# Shaping a nanobody for a Pectobacteriaceae protein

The target is a protein from Pectobacteriaceae that contains an RNA polymerase alpha subunit C-terminal domain. The binder is a 117-residue nanobody, numbered sequentially rather than by an antibody scheme.

Target sequence: MLINYTFNEETATELAGTEFEGPFDCVTVRLYKCFEISDEENYGETKKVCRTVAFVVTEDYVDHIEMRSAFSSYIEAREYFEFIRKKLFGSAPIIYLESIPYKTSSQLFYAGLKTLADINSATDARLLAIKGIGPASLKKLRNSISDLQTKLLYSDE

Starting nanobody: DVQLVESGGGVVQPGGSLRLSCVASGYTFSRLSFGWYRQAPGKEREKVAHIDPFGITAYADSAKGRFTISRDESKNTVYLQMNSLRPEDTAAYYCRAYVPSLFRSYWGQGTLVTVSS

Modelled complex:
């Protein structure tokens, strides 16, 4: 369930995070477990009780943190965290495909296919029409994005 | 791991120039994107300039027209040419490299720039 919550980094524990860098932005997407400390009296004694109150997804910039959403459920927060990571992955420049020759990435870039999302949404026919892109290059291009996306899956550990 | 070593900081008068250097090792230089950041006393760290593996650059508004980021593949070095320096440019300057396959960046230890009369 989406909830109203004011994020306080001092009462939060990071569960996962992935760093992204594009030409204009540097951001880390983070998932936090947030807690509240309160006093509870039992048998004439007061003790502090730590209680989980939210799961929060943020975008952490070099100079500030932006809270994106807060949830009462870990599962929903995790799904939202994955959604944001997938969105930022698609915005990544094609040059980040290290297994693709620099010349190939340059040809794609100057043909107007600048991001991983641009490649993913392009038809095979459109890609094959680009000078220097044949069936073997196309297959390698598709596999390179899949391989990098697999690495994204494990980057939050 | 990527190692980054900055140099070229110092004390200059307003209107002066400095060139910062960042030597990178531990990864294929041509695949890294680099940024220069700075942090003045009592302020948050801020992005100054960025250069991607294609050599495409971007600058913060405060740096446009005065600072130039560049890269030299033969020396595994990234530069920040700073011209028309002002007292508000006084800061520790940090080099940052991003490794896309690891979704991780690496930072240098910084080099100090002081602009004062």

The target's site combines an acidic strand and loop (Thr18 to Cys26), a largely nonpolar helical patch (Phe89, Ile95, Tyr96, Leu116, Leu148, Leu152) and a neighboring loop carrying Glu98. Every structure and outcome here is a model's prediction, untested by experiment. Each design was built on, and compared with, the best so far, called the incumbent.

## CDR contacts around Glu98 and the helical patch

The first design combined Arg31Lys in CDR1 with Phe54Asn in CDR2. Arg31 had hydrogen-bonded to the backbone of target Glu98 and Ile100, while Phe54 lay against target Ile95, Tyr102, Ser106 and Phe109. The variant was predicted to match the incumbent, which stayed. Lys31 still touched Glu98, and Asn54 kept Ile95 and Tyr102, suggesting that the lost contacts mattered little.

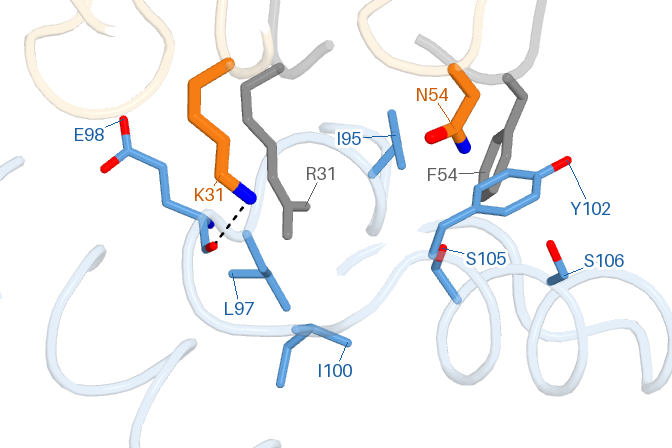
Phe54Asn and Arg31Lys near target Ile95, Glu98 and Tyr102, with old side chains gray, new ones orange and target residues blue. Here and below, any dashes link polar atoms that lie close in one sampled model; the text counts only contacts that most of the models share.

Next came Ile56Asn in CDR2, with Ser101Val and Phe103Ser in CDR3. Ile56 had touched target Phe109, Ser101 had only grazed the surface, and Phe103 had nestled among target Thr18, Phe20, Phe89, Leu148, Lys151, Leu152 and Ser155. For predicted binding, the combination was severely detrimental. No reliable pose emerged. Replacing a well-surrounded ring with a small polar group is the likeliest cause, though it was not isolated.

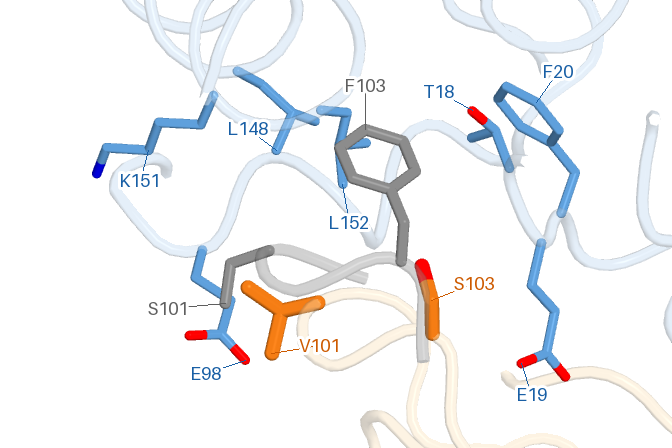
Phe103Ser and Ser101Val near target Phe20, Leu148 and Leu152.

Ser33Asn in CDR1 was tried with Arg96Tyr and Arg104Gln in CDR3. Arg96 had formed a salt bridge with target Glu19; the other two hardly reached the target. Swapping these in left a much weaker predicted binder, with no dependable placement. Removing positive charge beside an acidic strand plausibly contributed.

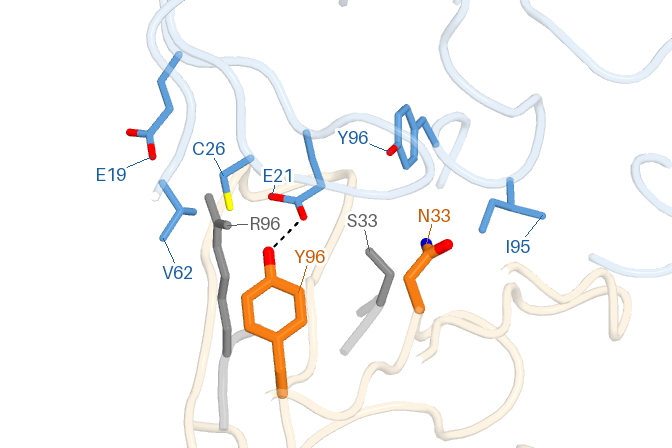
Arg96Tyr and Ser33Asn near target Glu19, Glu21 and Cys26.

Tyr27Leu alone replaced a CDR1 ring that had hydrogen-bonded to target Glu98. Following this change, modelled binding was about as strong as before, and the incumbent stayed. Leu27 made no lasting contact, while binder Arg31 picked up target Ile95 and the Leu97 backbone. The tyrosine's bond appeared dispensable.

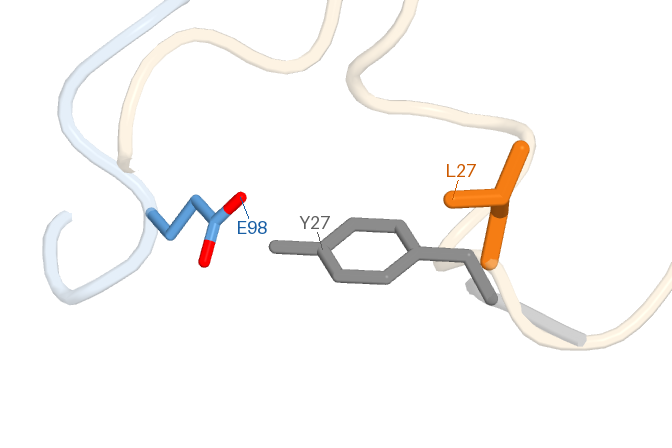
Tyr27Leu beside target Glu98.

Pro100Phe and Ser101Tyr put two rings into CDR3, where Pro100 had touched target Tyr96 and Ser101 had contributed little. The computed verdict was no real change, so neither was kept. Phe100 reached target Phe89, Ala92, Tyr96, Leu116 and Leu148, and Tyr101 met Leu148 and Lys151, but binder Phe103 lost Leu148. The new contacts do not explain why nothing was gained.

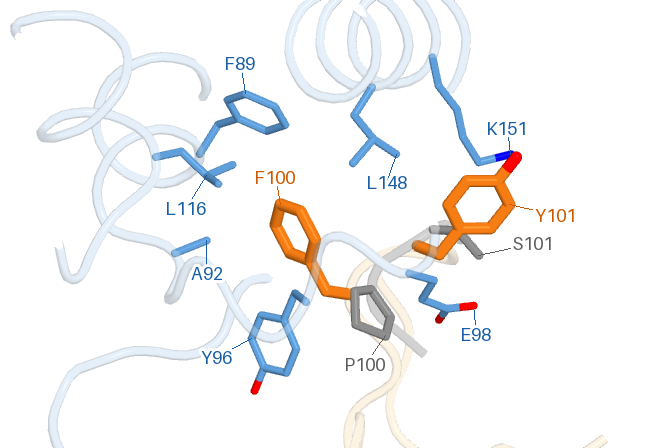
Pro100Phe and Ser101Tyr near target Phe89, Tyr96, Leu116 and Leu148.

Tyr27Trp, Arg31Val and Phe103Trp altered both CDR1 partners of target Glu98 and the ring in the helical patch. This variant behaved as a compromised binder in the prediction. Trp103 retained the old contacts and added hydrogen bonds to the backbone of target Glu19 and Leu148, but Trp27 and Val31 made none around Glu98. Either that loss or the bulkier ring at 103 could have been responsible.

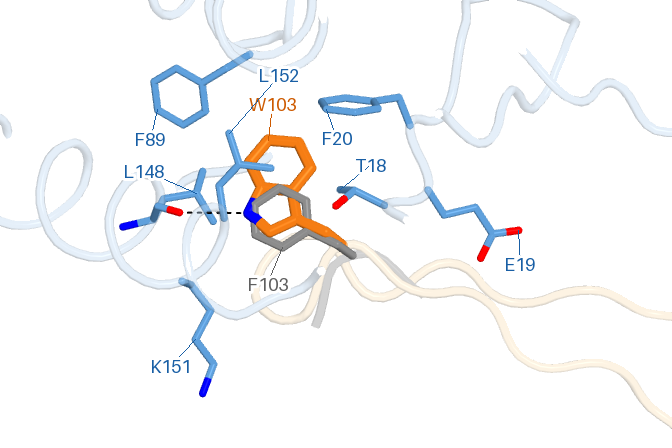
Phe103Trp among target Glu19, Phe20, Phe89 and Leu148.

## The Glu19 to Cys26 stretch and its surroundings

His50Phe, Pro53Arg and Ala58Asn all lay in CDR2. His50 had hydrogen-bonded to target Glu21 and touched Pro23; Pro53 had rested on target Ile95, and Ala58 on Phe24. As far as predicted binding went, the trio was beneficial, and it became the incumbent. Phe50 lay against target Glu21, Phe24 and Asp25, Arg53 bonded to the Ile95 backbone, and Asn58 stayed on Phe24. Binder framework residues Tyr37 and Lys47 also engaged target Asp25. A closer fit along this loop probably helped, though no single change can take the credit.

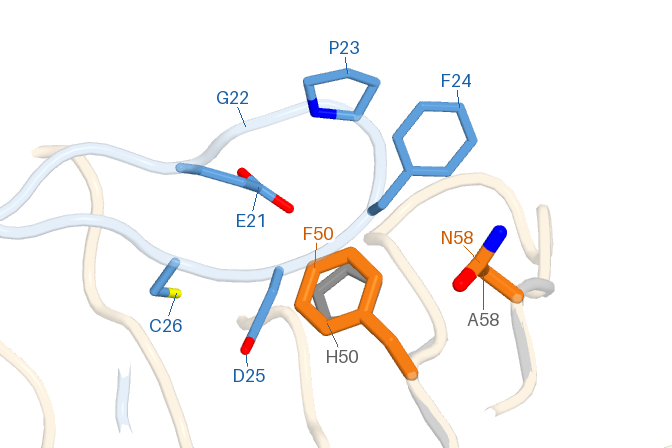
His50Phe and Ala58Asn near target Glu21, Phe24 and Asp25, with the old binder laid onto the new pose.

Tyr98Phe and Phe103Leu followed in CDR3. Tyr98 had lain along target Glu19, Phe20, Glu21 and Cys26, hydrogen-bonding to the Glu19 backbone, while Phe103 occupied the helical patch. Swapping in the pair gave a far weaker modelled binder. Phe98 kept the packing but lost the bond, and Leu103 reached only target Thr18 and Leu152. Both the hydroxyl and the broad ring may have mattered.

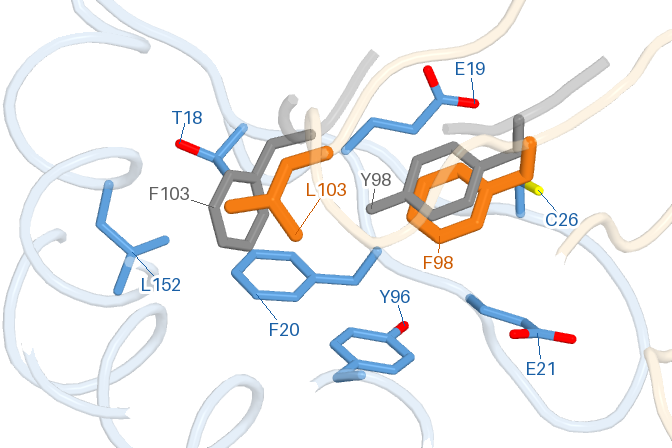
Phe103Leu and Tyr98Phe near target Thr18, Glu19 and Leu152.

Arg31Gly removed a side chain that had lain against target Glu98 and bonded to its backbone. Following this single change, the nanobody was expected to bind more weakly. Gly31 scarcely met Glu98, and the distant binder Tyr37 lost target Asp25. Since lysine had been tolerated and valine appeared in a poorer design, a long, positive side chain seems to suit this acidic spot.

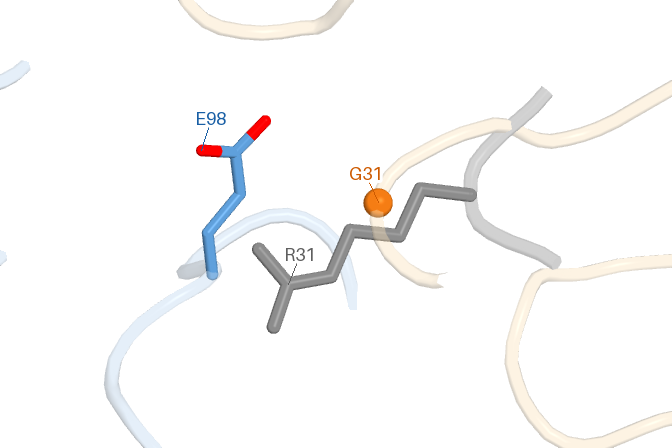
Arg31Gly beside target Glu98.

Phe54Pro and Phe103Met replaced the rings on target Ile95 and in the helical patch, respectively. The predicted verdict was impairment. Pro54 still touched Ile95, whereas Met103 lost target Phe20, Lys151 and Ser155. A flexible chain probably filled the space less well than a flat ring, although proline may also have strained CDR2.

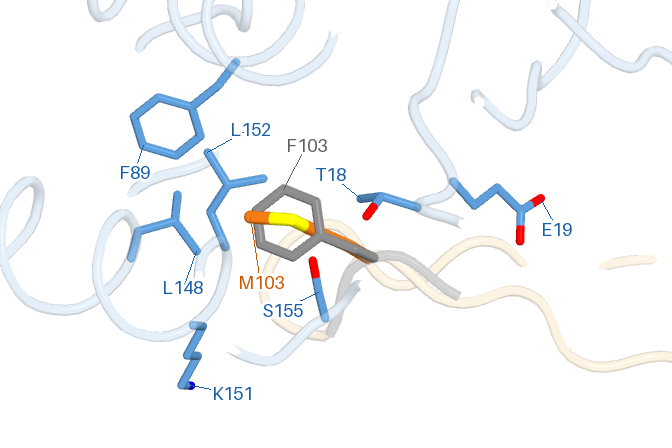
Phe103Met among target Thr18, Phe89, Leu148 and Leu152.

Asn58Arg, Tyr98Phe and Ser105Gly came together. Asn58 had touched target Phe24, while Tyr98 and the CDR3 residue Ser105 had both hydrogen-bonded to target Glu19. The variant was modelled as a badly compromised binder. The pose shifted, Arg58 and Gly105 had no stable contacts, and those bonds to Glu19 disappeared. They may have held CDR3 in register with the strand.

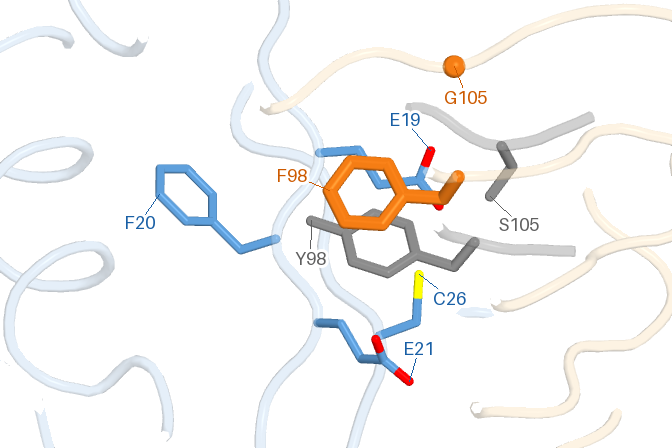
Tyr98Phe and Ser105Gly along target Glu19, Phe20 and Glu21.

Asp52Phe changed a CDR2 residue that had only brushed target Glu21. For predicted binding it was beneficial, and this design became the incumbent. Phe52 settled against target Glu21 and Pro23, and binder Asn58 gained a hydrogen bond to the Pro23 backbone. The change likely removed repulsion between two acids while supplying an aromatic face, a good partner for proline.

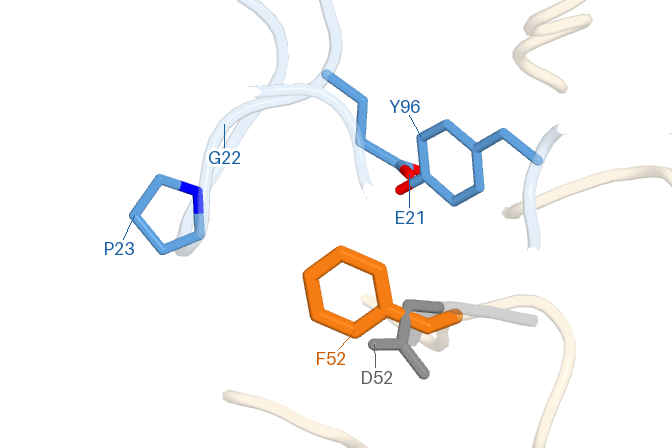
Asp52Phe near target Glu21, Gly22 and Pro23.

## CDR3 between the strand and the helices

Tyr27Leu returned with Ser33Ala and Arg96Tyr. In the incumbent, Tyr27 hydrogen-bonded to target Glu98, Ser33 to Glu21, and Arg96 formed salt bridges with target Glu19 and Asp25. Swapping in all three left a far weaker predicted binder that could not be placed reliably. Tyr27Leu had earlier been harmless alone, so suspicion fell on the lost salt bridges and the Ser33 bond.

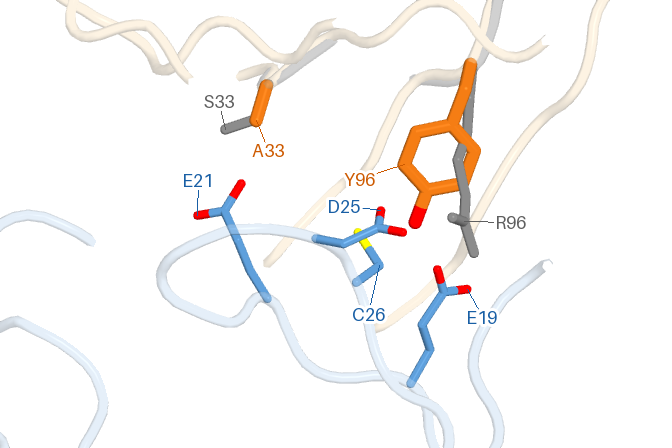
Arg96Tyr and Ser33Ala near target Glu19, Glu21 and Asp25, with the variant laid onto the earlier design's pose.

Phe50Asn, Tyr98Asn and Leu102Phe involved two rings that had both rested on target Glu21 and Cys26, plus a CDR3 leucine without a regular partner. Following these changes, computed binding was much weaker, and no convincing complex formed. The short, polar asparagines presumably could not cover the surface as the rings had.

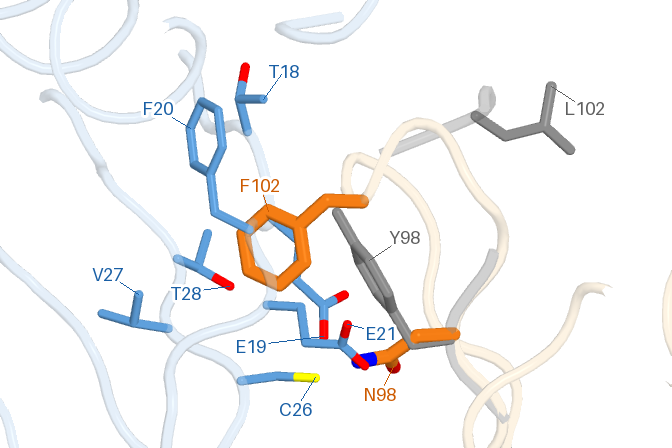
Tyr98Asn and Leu102Phe near target Glu19, Glu21 and Cys26, with the variant laid onto the earlier design's pose.

Pro100Ser and Phe103Tyr introduced hydroxyls where Pro100 had touched target Tyr96 and Phe103 had filled the helical patch. The modelled verdict was severe impairment, with no trustworthy pose to inspect. A hydroxyl may be costly to bury in such nonpolar surroundings, and serine may also have loosened the loop.

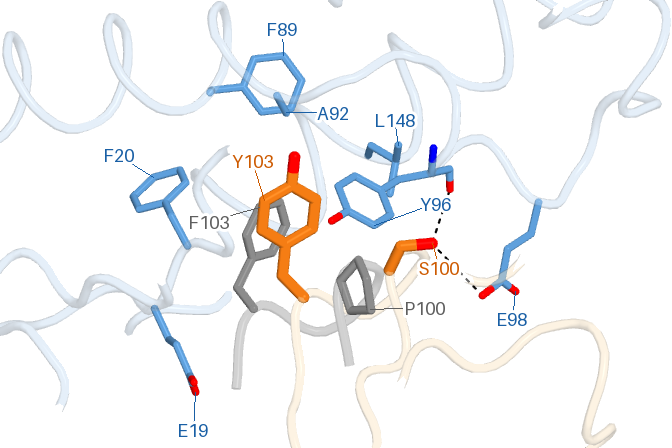
Phe103Tyr and Pro100Ser near target Phe20, Phe89 and Tyr96.

Tyr98Lys, Leu102Thr and Ser105Lys replaced two hydrogen-bond partners of target Glu19 and the unengaged leucine. The variant was predicted to be a heavily compromised binder, and its position was uncertain. Positive charge near an acidic strand apparently could not substitute for a fitted ring and well-placed hydroxyls.

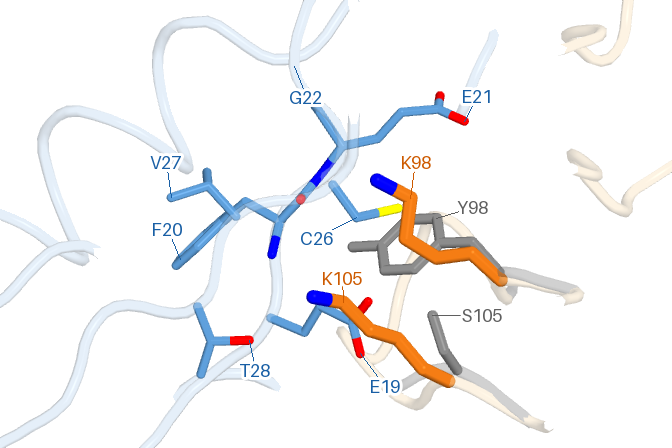
Tyr98Lys and Ser105Lys near target Glu19, Phe20 and Glu21, with the variant laid onto the earlier design's pose.

Phe54Ala and Pro100Trp shrank the residue on target Ile95 and enlarged the one on target Tyr96. In terms of expected binding the pair was beneficial, and it became the incumbent. Ala54 made no lasting contact, while Trp100 spanned target Phe89, Ala92, Tyr96, Leu116 and Leu148. Nonpolar burial is a plausible reason, despite several hydrogen bonds lost elsewhere. However, Phe100 had reached the same residues without benefit, with different accompanying changes, so tryptophan's own share remains uncertain.

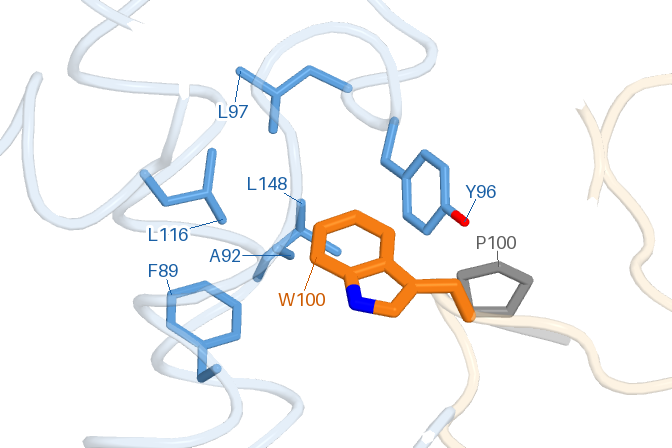
Pro100Trp among target Phe89, Ala92, Tyr96, Leu116 and Leu148.

Arg96His and Tyr98Asn changed the salt-bridge partner of target Glu19 and Asp25 and the ring lying along the strand. Swapping them in produced a much weaker predicted binder with no credible pose. Histidine is shorter than arginine and mostly uncharged, and asparagine lacks tyrosine's surface, so both probably loosened the hold on the strand.

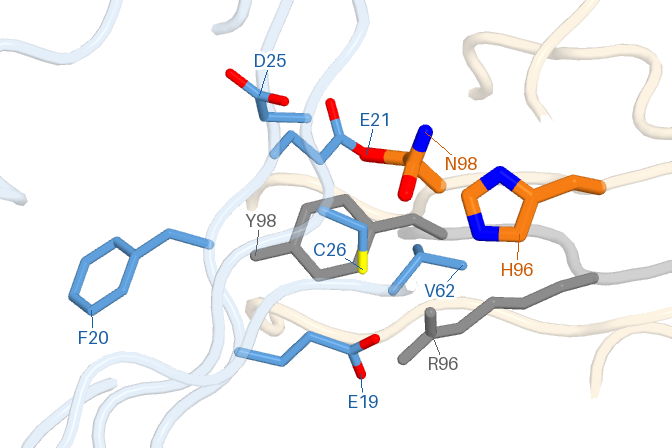
Tyr98Asn and Arg96His near target Glu19, Asp25 and Cys26.

## What this target wants from a binder

The best design carried His50Phe, Asp52Phe, Pro53Arg, Phe54Ala, Ala58Asn and Pro100Trp. It was predicted to bind far better than the starting nanobody, with a confidently modelled interface.

Final nanobody: DVQLVESGGGVVQPGGSLRLSCVASGYTFSRLSFGWYRQAPGKEREKVAFIFRAGITNYADSAKGRFTISRDESKNTVYLQMNSLRPEDTAAYYCRAYVWSLFRSYWGQGTLVTVSS

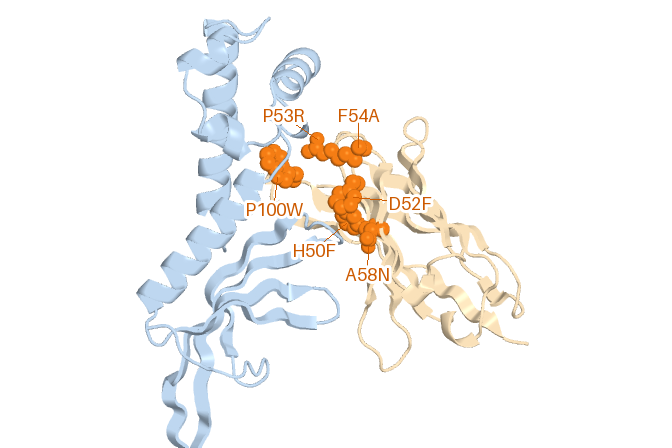
The final complex, with the target pale blue, the binder pale orange and side chains that differ from the start as orange spheres.

Along the target's acidic stretch, the predictions favor binder Arg96 pairing with Glu19 and Asp25, and binder Tyr98 and Ser105 hydrogen-bonding to Glu19. In the helical patch they favor phenylalanine at binder position 103, with room for tryptophan at 100. Every design that replaced Arg96, Tyr98, Phe103 or Ser105 fared worse, though always with other changes alongside.

They also favor aromatic rings at binder positions 50 and 52 against the target's Glu21 to Cys26 stretch, with the clearest evidence for 52, and a long, positive side chain at 31 beside target Glu98. Binder positions 27 and 54 appear more forgiving. The choices to avoid are an acid facing target Glu21, glycine at 31, small or polar replacements for the central rings, and lysines that trade away a close fit for charge.